# Designing a minibinder against calcineurin subunit B

The target is calcineurin subunit B from Tubulinosematidae, the regulatory partner of the phosphatase calcineurin. Its site is a largely helical surface, rich in leucine, isoleucine and phenylalanine and bordered by polar and charged residues.

Target sequence: MNPTHLAKEIESLVKRGKKLKPKDLYVISSIKENPIAPFLLNRYTEDGNLLLKDLLVDLQNFVKGIDMNYKLSFLFKIYDYNKNGEITNAELFKLLEAITGSKDVRSLQNLVDKVFLKLDEFKHTMNEEEFLKIVNIKNKNLKKFFICDDKFFKL

Starting binder sequence: MEEREELERLFRAMLSSPGNTKAFKKSARKLLDFLDRYGDGDDAEDFLAAIPFLVWERLFVKR

The two are predicted to dock like this:
């Protein structure tokens, strides 16, 4: 099975004989243009070093693994910026801020608070099981009521 | 225009914004502002649940 386009770009950089640092991946357009690239690279950065093998293995599994739960587990790990197994209120706020480009702190915080209050009245973190449950419950609603290209919700 | 219908329109606009992070950001900001004024916790979870698929598509699939 061939790696993803991203994995192919990374492998091309490796073949050029250069030891890769996390910042070196920003030459890849799909990373440079993506607002969550810092979250992706943070997941695979340890003490300033790129965890290249782990990144490539995950990318290969994601291509081979057509299971949506695999995709969502990978995304949970990217959202879990502090790498403590839970998405905090602050981490979700930072993710939504990066994606939306919004400077409206009040509206962003209200959205995040609504999500966490719905999980549990006083819960300020979300574990992987809770994240997968939310996304899997809502997936049918998104496909049915918010007509989407199948490519966005496949694999 | 009823609030529920506008919410669905804004979700569709965000979900149909492929390949361009500026267009996505604009539609996402409009939806976020509407959710703040009129959305409940279910609507907030719908927003959260939509993001993984859009980010995945833009991160790993060039369009």
């Amino acid at each position: 099975m061939n790696p993803t386009h991203l994995a192919k770009e990374i492998e091309s950089l490796v073949k050029r004989g250069k030891k890769l640092k996390p910042k070196d991946l920003y030459v890849i357009s799909s990373i440079k243009e993506n607002p969550i690239a810092p979250f992706l690279l943070n997941r695979y950065t340890e003490d300033g070093n790129l965890l290249l093998k782990d990144l490539l293995v995950d990318l290969q599994n994601f291509v081979k693994g057509i299971d949506m739960n695999y995709k969502l587990s990978f995304l949970f790990k990217i959202y879990d910026y502090n790498k403590n197994g839970e998405i905090t209120n602050a981490e979700l706020f930072k993710l939504l801020e990066a994606i939306t480009g919004s400077k409206d702190v009040r509206s962003l915080q209200n959205l995040v608070d609504k999500v966490f209050l719905k999980l549990d009245e006083f819960k300020h973190t979300m574990n992987e099981e809770e994240f997968l449950k939310i996304v899997n419950i809502k997936n049918k609603n998104l496909k049915k009521f918010f007509i989407c290209d199948d490519k966005f919700f496949k694999l | 225009m009823e609030e529920r219908e506008e919410l669905e329109r804004l979700f569709r606009a965000m979900l149909s914004s492929p390949g361009n992070t500026k267009a996505f950001k604009k539609s996402a900001r409009k939806l976020l502002d509407f959710l703040d004024r009129y959305g409940d916790g279910d609507d907030a979870e719908d927003f959260l649940a939509a993001i993984p698929f859009l980010v995945w598509e833009r991160l790993f699939v060039k369009r």

The binder has 63 residues in three helices, with helix 3 supplying much of the interface. All structures and binding outcomes here are computed by a prediction model, not measured. Each design is compared with its parent, the best design up to that point.

## Design 1: F11Y/L48M

F11Y/L48M is predicted to be tolerated, with no real gain. In helix 1, binder Phe11 only grazes target Phe146, whereas Tyr11 rests against Phe145. In helix 3, Met48 keeps leucine's contacts with target Leu92, Met126 and Ile134 and adds Val115, as suits a flexible hydrophobic side chain. Small losses elsewhere may offset this, and the parent stays.

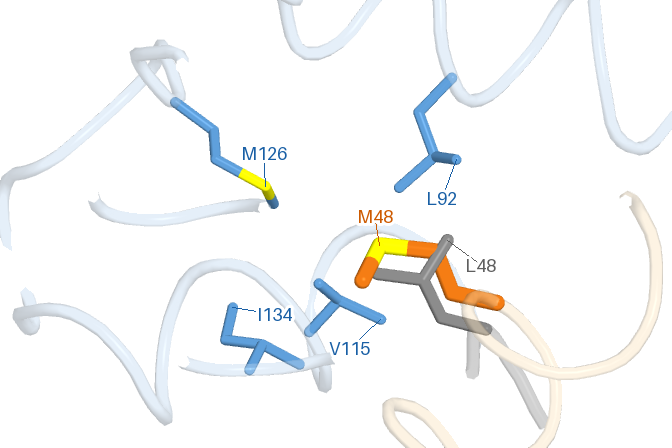
L48M beside target Leu92, Val115, Met126 and Ile134, with the old side chain gray, the new one orange and target residues blue. In every panel, a dashed line is a polar contact in that particular model; some don't hold up in repeat predictions, and the text doesn't count them.

## Design 2: A44L/F60K

Predicted binding is far weaker with A44L/F60K, and the model cannot place the binder reliably. In the parent's helix 3, Ala44 meets target Leu111, and Phe60 lies against target Leu59, Phe62 and Phe74. Leucine may crowd the first spot, while lysine would bring a charge into the oily second one. Either could be responsible.

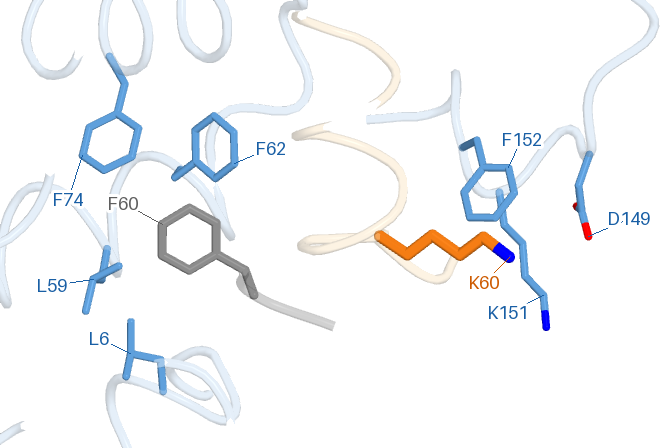
F60K laid onto the parent's pose, near target Leu59, Phe62 and Phe74.

## Design 3: L32F/A44F/I51F

L32F/A44F/I51F is predicted to bind much worse. Each ring keeps the old hydrophobic contacts and adds more: Phe32 in helix 2 reaches target Leu96 and Leu111, while Phe44 and Phe51 in helix 3 reach target Val115 and Leu96, respectively. However, the backbones of binder Leu35 and Gly39 lose their hydrogen bonds to target Lys114, and binder Asp36 loses its salt bridge to target Arg106. The combined bulk may push the end of helix 2 out of position.

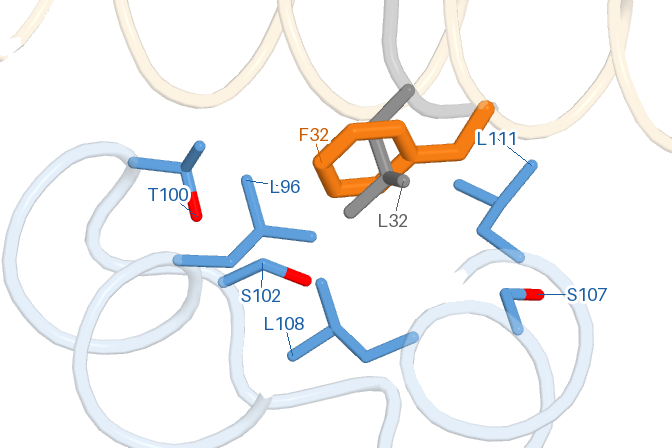
L32F among target Leu96, Thr100, Leu108 and Leu111.

## Design 4: E8F/L48M

E8F/L48M leaves predicted binding essentially unchanged. In helix 1, Glu8 touches target Phe146, and Phe8 touches Phe145 instead. Binder Met48 again adds target Val115. With two different companion replacements, that extra contact brings no net benefit, and the parent stays.

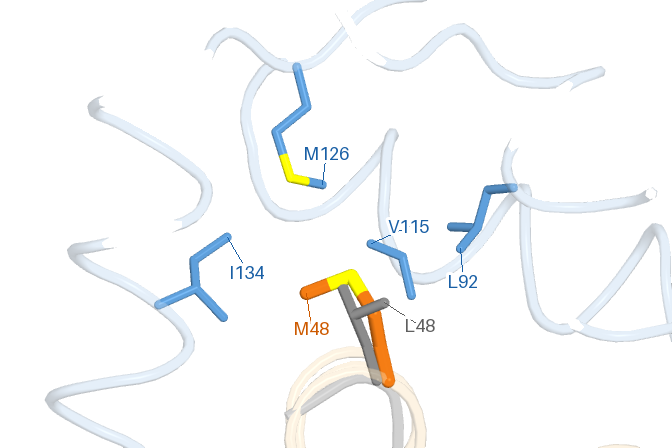
L48M with target Leu92, Val115, Met126 and Ile134.

## Design 5: E8A/R12P/L35D

E8A/R12P/L35D is predicted to be severely damaging, leaving no dependable model of the complex. Binder Glu8 and Arg12 originally lean on target Phe146, and binder Leu35 covers target Leu111. Proline could disrupt helix 1, and aspartate would set a charge against a hydrophobic surface, but the effects cannot be separated.

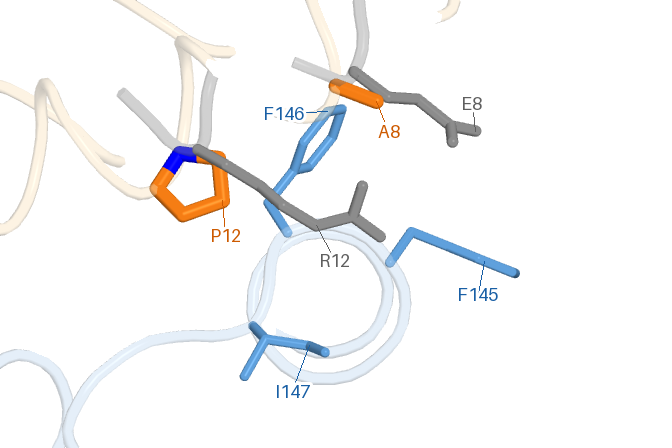
R12P and E8A laid onto the parent's pose, beside target Phe145, Phe146 and Ile147.

## Design 6: G39W/E45Y/F60Y

With G39W/E45Y/F60Y, predicted binding is weaker and the binder shifts. In the loop before helix 3, Trp39 lies along target Lys114 and Lys118 but lacks glycine's backbone hydrogen bond to Lys114. Binder Tyr45 trades target Lys138 for Val115, and Tyr60 keeps target Leu59 while leaving Phe62 and Phe74. Polar links from binder Leu35, Asp36 and Asp42 also vanish, so the cost may lie in the overall shift.

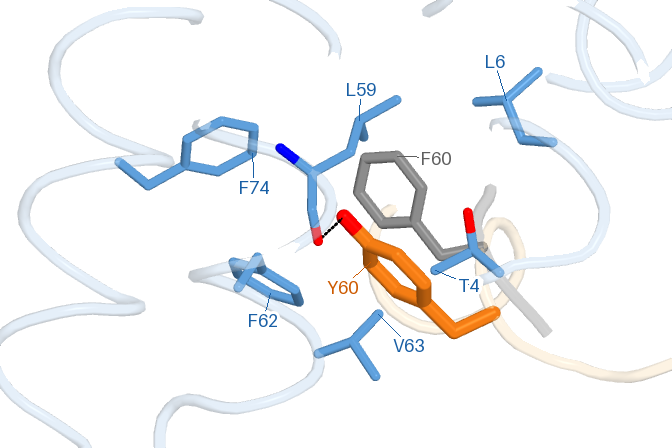
F60Y near target Leu59, Phe62 and Phe74.

## Design 7: L32M/L35Y/R58Q

The L32M/L35Y/R58Q design is predicted to bind far worse, and its placement is uncertain. In the parent, the two helix 2 leucines cover target Thr100, Leu108 and Leu111, while Arg58 in helix 3 only skims target Ser30 and Asn34. Altered leucine packing is the likelier cause, though unproven.

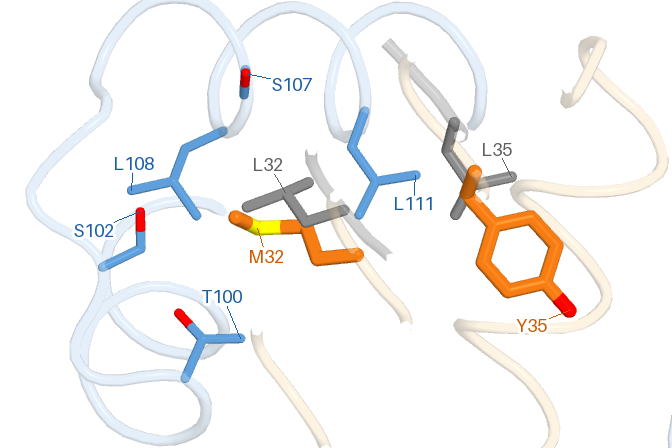
L32M and L35Y near target Thr100, Leu108 and Leu111.

## Design 8: E8L/L32G/L59F

E8L/L32G/L59F sharply weakens predicted binding, and no trustworthy arrangement emerges. Glycine removes the binder side chain that meets target Thr100 and Leu108, and may loosen helix 2. Phe59 enlarges the helix 3 residue facing target Leu40. Leu8, replacing the glutamate beside target Phe146, is less suspect because phenylalanine was tolerated there.

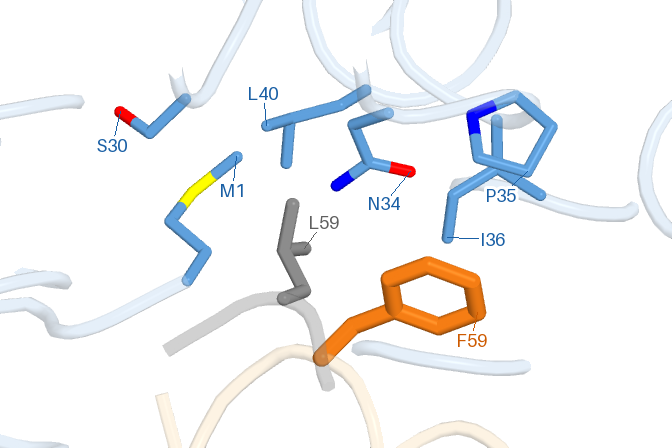
L59F near target Asn34, Ile36 and Leu40.

## Design 9: P52L/W56F

P52L/W56F is predicted to be advantageous. In helix 3, Pro52 contacts target Leu72, Leu75 and Val135. Leu52 instead meets target Tyr79, Leu95 and Phe131, and its backbone hydrogen bonds to Tyr79. Binder Phe56 keeps target Phe62 and exchanges tryptophan's Lys71 contact for Phe74 and Leu75.

Removing proline probably regularizes the helix, and the smaller ring may settle deeper among the hydrophobic residues. Neither replacement is tested alone, and both pass into the new parent.

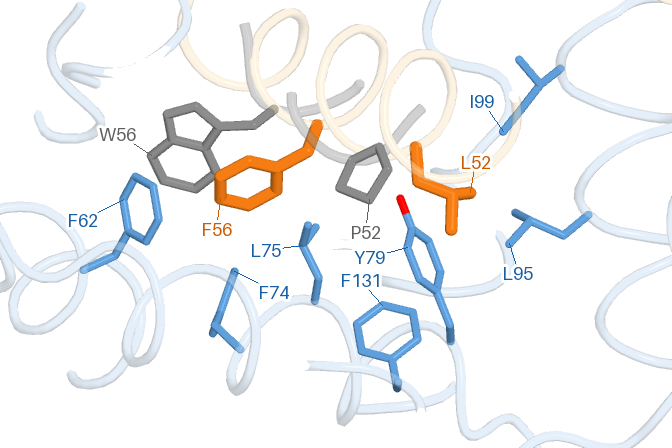
W56F and P52L among target Phe62, Phe74, Leu75, Tyr79, Leu95 and Phe131.

## Design 10: F11Y/L52M

Predicted binding holds steady with F11Y/L52M. Binder Met52 reproduces leucine's contacts with target Tyr79, Leu95 and Phe131, including the backbone hydrogen bond, so this pocket appears to accept either side chain. Binder Tyr11 keeps target Leu142 but gives up Phe145. Neither replacement is carried forward.

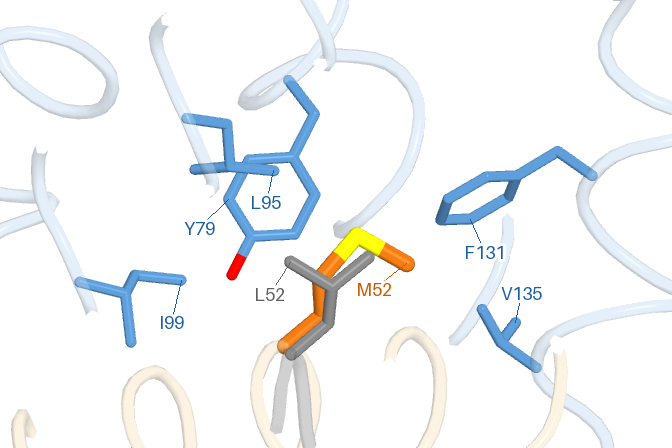
L52M beside target Tyr79, Leu95 and Phe131.

## Design 11: N20Y/D36Y/L52V

N20Y/D36Y/L52V is predicted to be highly damaging, with no convincing bound structure. The parent's loop residue Asn20 hydrogen bonds to the backbone of target Glu33, and its Asp36 engages target Arg106, Ser107 and Asn110. Tyrosines are unlikely to preserve that network. Binder Val52, shorter and less suited to a helix than leucine or methionine, may also underfill its pocket.

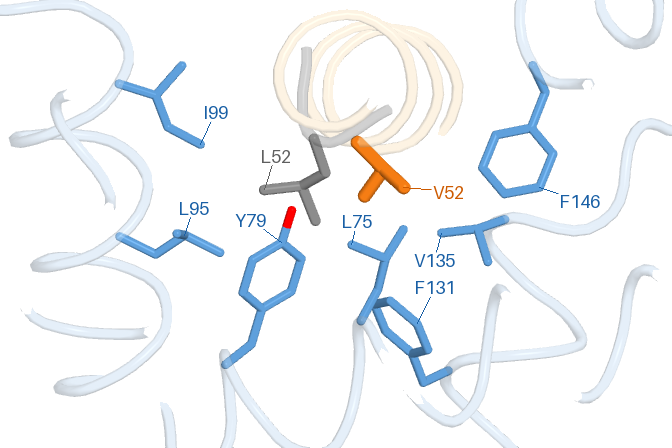
L52V near target Tyr79, Leu95 and Phe131.

## Design 12: L48S/V55F/L59Y

Predicted binding becomes much weaker with L48S/V55F/L59Y, and helix 3 is repositioned. Binder Ser48 abandons target Leu92, Leu96 and Val115 for Lys114. Phe55 leaves target Asn34 and Ile36, keeping Ile99 and adding Leu96 and Thr100. Tyr59 retains target Asn34 and Ile36 and gains hydrogen bonds to the Met1 and Ile99 backbones. These apparently cannot repay the loss of hydrophobic burial and of binder Asp36's salt bridge to target Arg106.

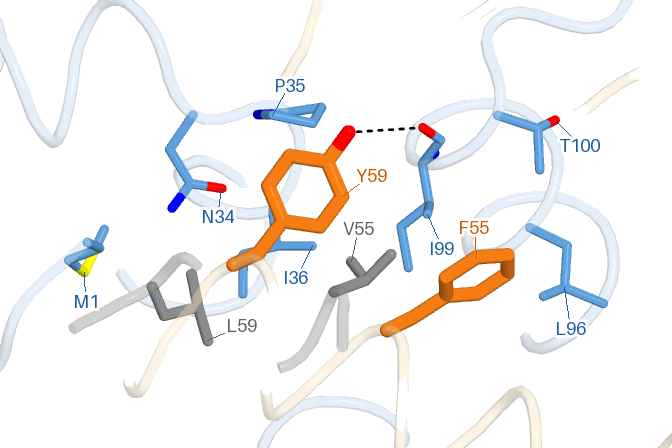
L59Y and V55F, with the old binder laid onto the new pose, near target Met1, Asn34, Ile36 and Ile99.

## Design 13: A44P/L59H

A44P/L59H is predicted to bind far worse, and the model finds no secure fit. Binder Ala44 sits against target Leu111 and Lys114, where proline could distort the early part of helix 3. Histidine puts a polar ring where binder Leu59 meets target Asn34 and Ile36. Their shares of the loss are unknown.

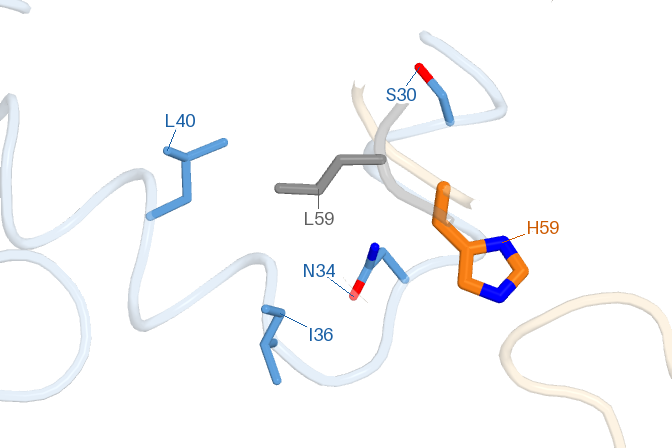
L59H near target Ser30, Asn34, Ile36 and Leu40.

## Design 14: G41Q/L48V/V55Q

Predicted binding is stronger with G41Q/L48V/V55Q. At the start of helix 3, Gly41 hardly reaches the target, whereas Gln41 hydrogen bonds to the backbone of target Lys114 and lies against Lys118. Binder Gln55 keeps valine's contacts with target Ile36 and Ile99 and its backbone bond to Asn34, adding a side-chain bond to Asn34. Val48 retains only target Leu92.

Glutamine plausibly suits these borders because its stem can touch hydrophobic groups while its amide finds a polar partner. Binder Glu8 also gains a hydrogen bond to target Asn141. Credit cannot be divided, and all three replacements enter the new parent.

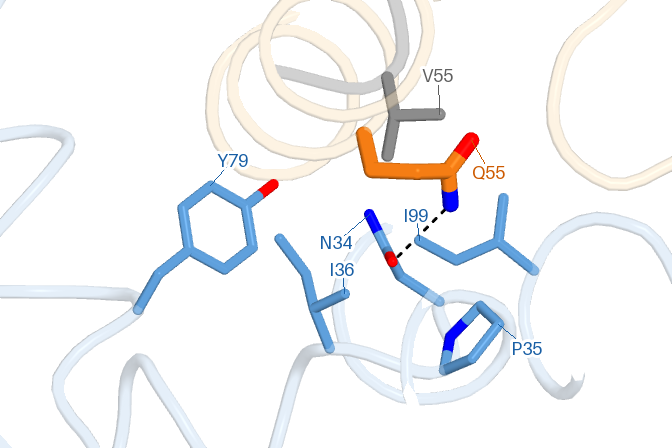
V55Q beside target Asn34, Ile36 and Ile99.

## Design 15: F11I/F53Y

F11I/F53Y is predicted to be strongly damaging. In helix 3, Phe53 is enclosed by target Leu72, Leu75, Val135, Ile137, Phe146 and Ile147. Tyr53 leaves this pocket for target Met68 and Phe153, perhaps because its hydroxyl is costly to bury. Binder Ile11 moves from target Leu142 to Phe145 and Phe146 and may contribute. The new hydrogen bonds from binder Glu8 and Gln41 also disappear.

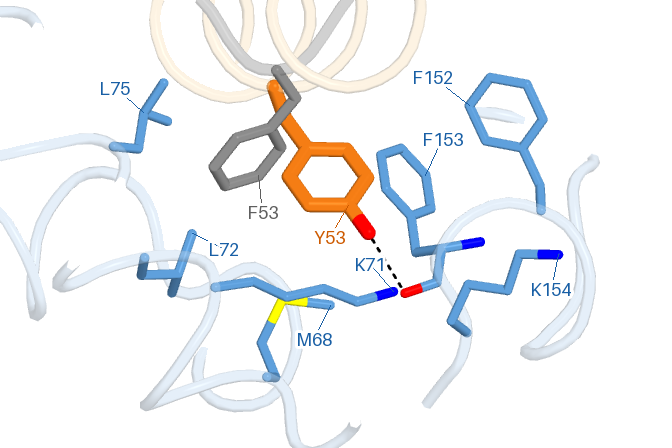
F53Y near target Met68, Leu72, Leu75 and Phe153.

## Design 16: R12N/D46N

R12N/D46N is predicted to be tolerated. In helix 1, Asn12 contacts target Phe145, which arginine only brushes. In helix 3, Asn46 touches target Leu142 in place of aspartate's contacts with the Ile137 to Asn139 loop, and binder Glu45 loses its salt bridge to target Lys138. New hydrogen bonds from binder Asp36 and Arg63 may compensate. The parent stays.

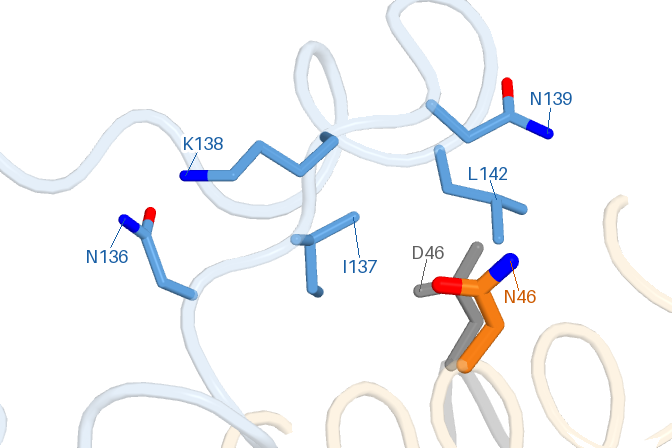
D46N near target Ile137, Lys138, Asn139 and Leu142.

## Design 17: F60Y/V61I

F60Y/V61I makes little difference to predicted binding. Binder Phe60 contacts target Thr4, Leu6, Leu59 and Phe153, while Tyr60 keeps Leu59 and turns toward Leu40, Tyr44, Phe62, Phe74 and Ile78. In the binder's tail, Ile61 meets target Phe152, whereas valine scarcely reaches Leu155. Tyrosine is therefore acceptable at position 60 in this context, despite its presence in Design 6. The parent stays.

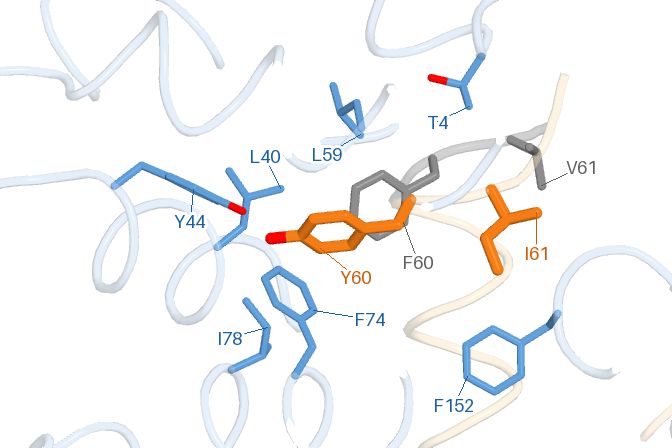
F60Y and V61I near target Leu40, Tyr44, Leu59, Phe74, Ile78 and Phe152.

## The resulting binder

The overall best is Design 14, carrying G41Q/L48V/P52L/V55Q/W56F, all in helix 3. It is predicted to bind far better than the starting design, with a confidently modelled interface.

Final sequence: MEEREELERLFRAMLSSPGNTKAFKKSARKLLDFLDRYGDQDDAEDFVAAILFLQFERLFVKR

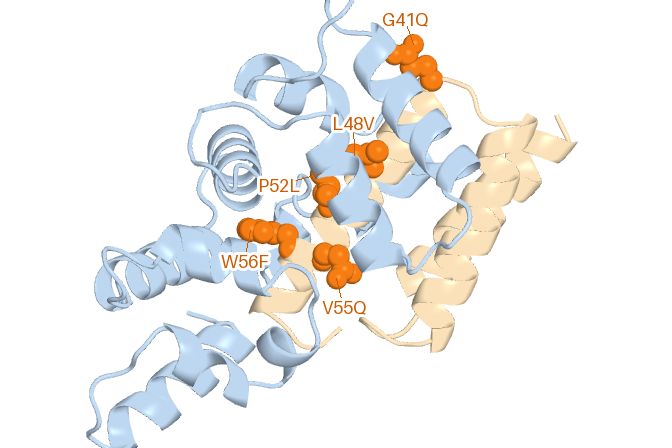
The final complex, with the target pale blue, the binder pale orange and side chains that differ from the start as orange spheres.

## What the target wants

The predictions favor a regular helix 3 with a well-fitted hydrophobic face. That means leucine or methionine at binder position 52, facing target Tyr79, Leu95 and Phe131, and phenylalanine at 53 and 56, in the pockets around target Leu75. Position 60 accepts phenylalanine or tyrosine, and position 48 a nonpolar side chain against target Leu92. At the borders, the favored design uses glutamines at 41 and 55 to hydrogen bond with target Lys114 and Asn34.

The predictions also favor keeping binder Leu32, Leu35, Ala44 and Leu59. Every design altering one of them is predicted to bind much worse, although other replacements always come with it. Binder positions 8, 11, 12 and 46 allow some variation. The changes to avoid are new prolines within helices, charges or hydroxyls in the hydrophobic core, and several large rings at once, since added contacts alone do not make predicted binding stronger.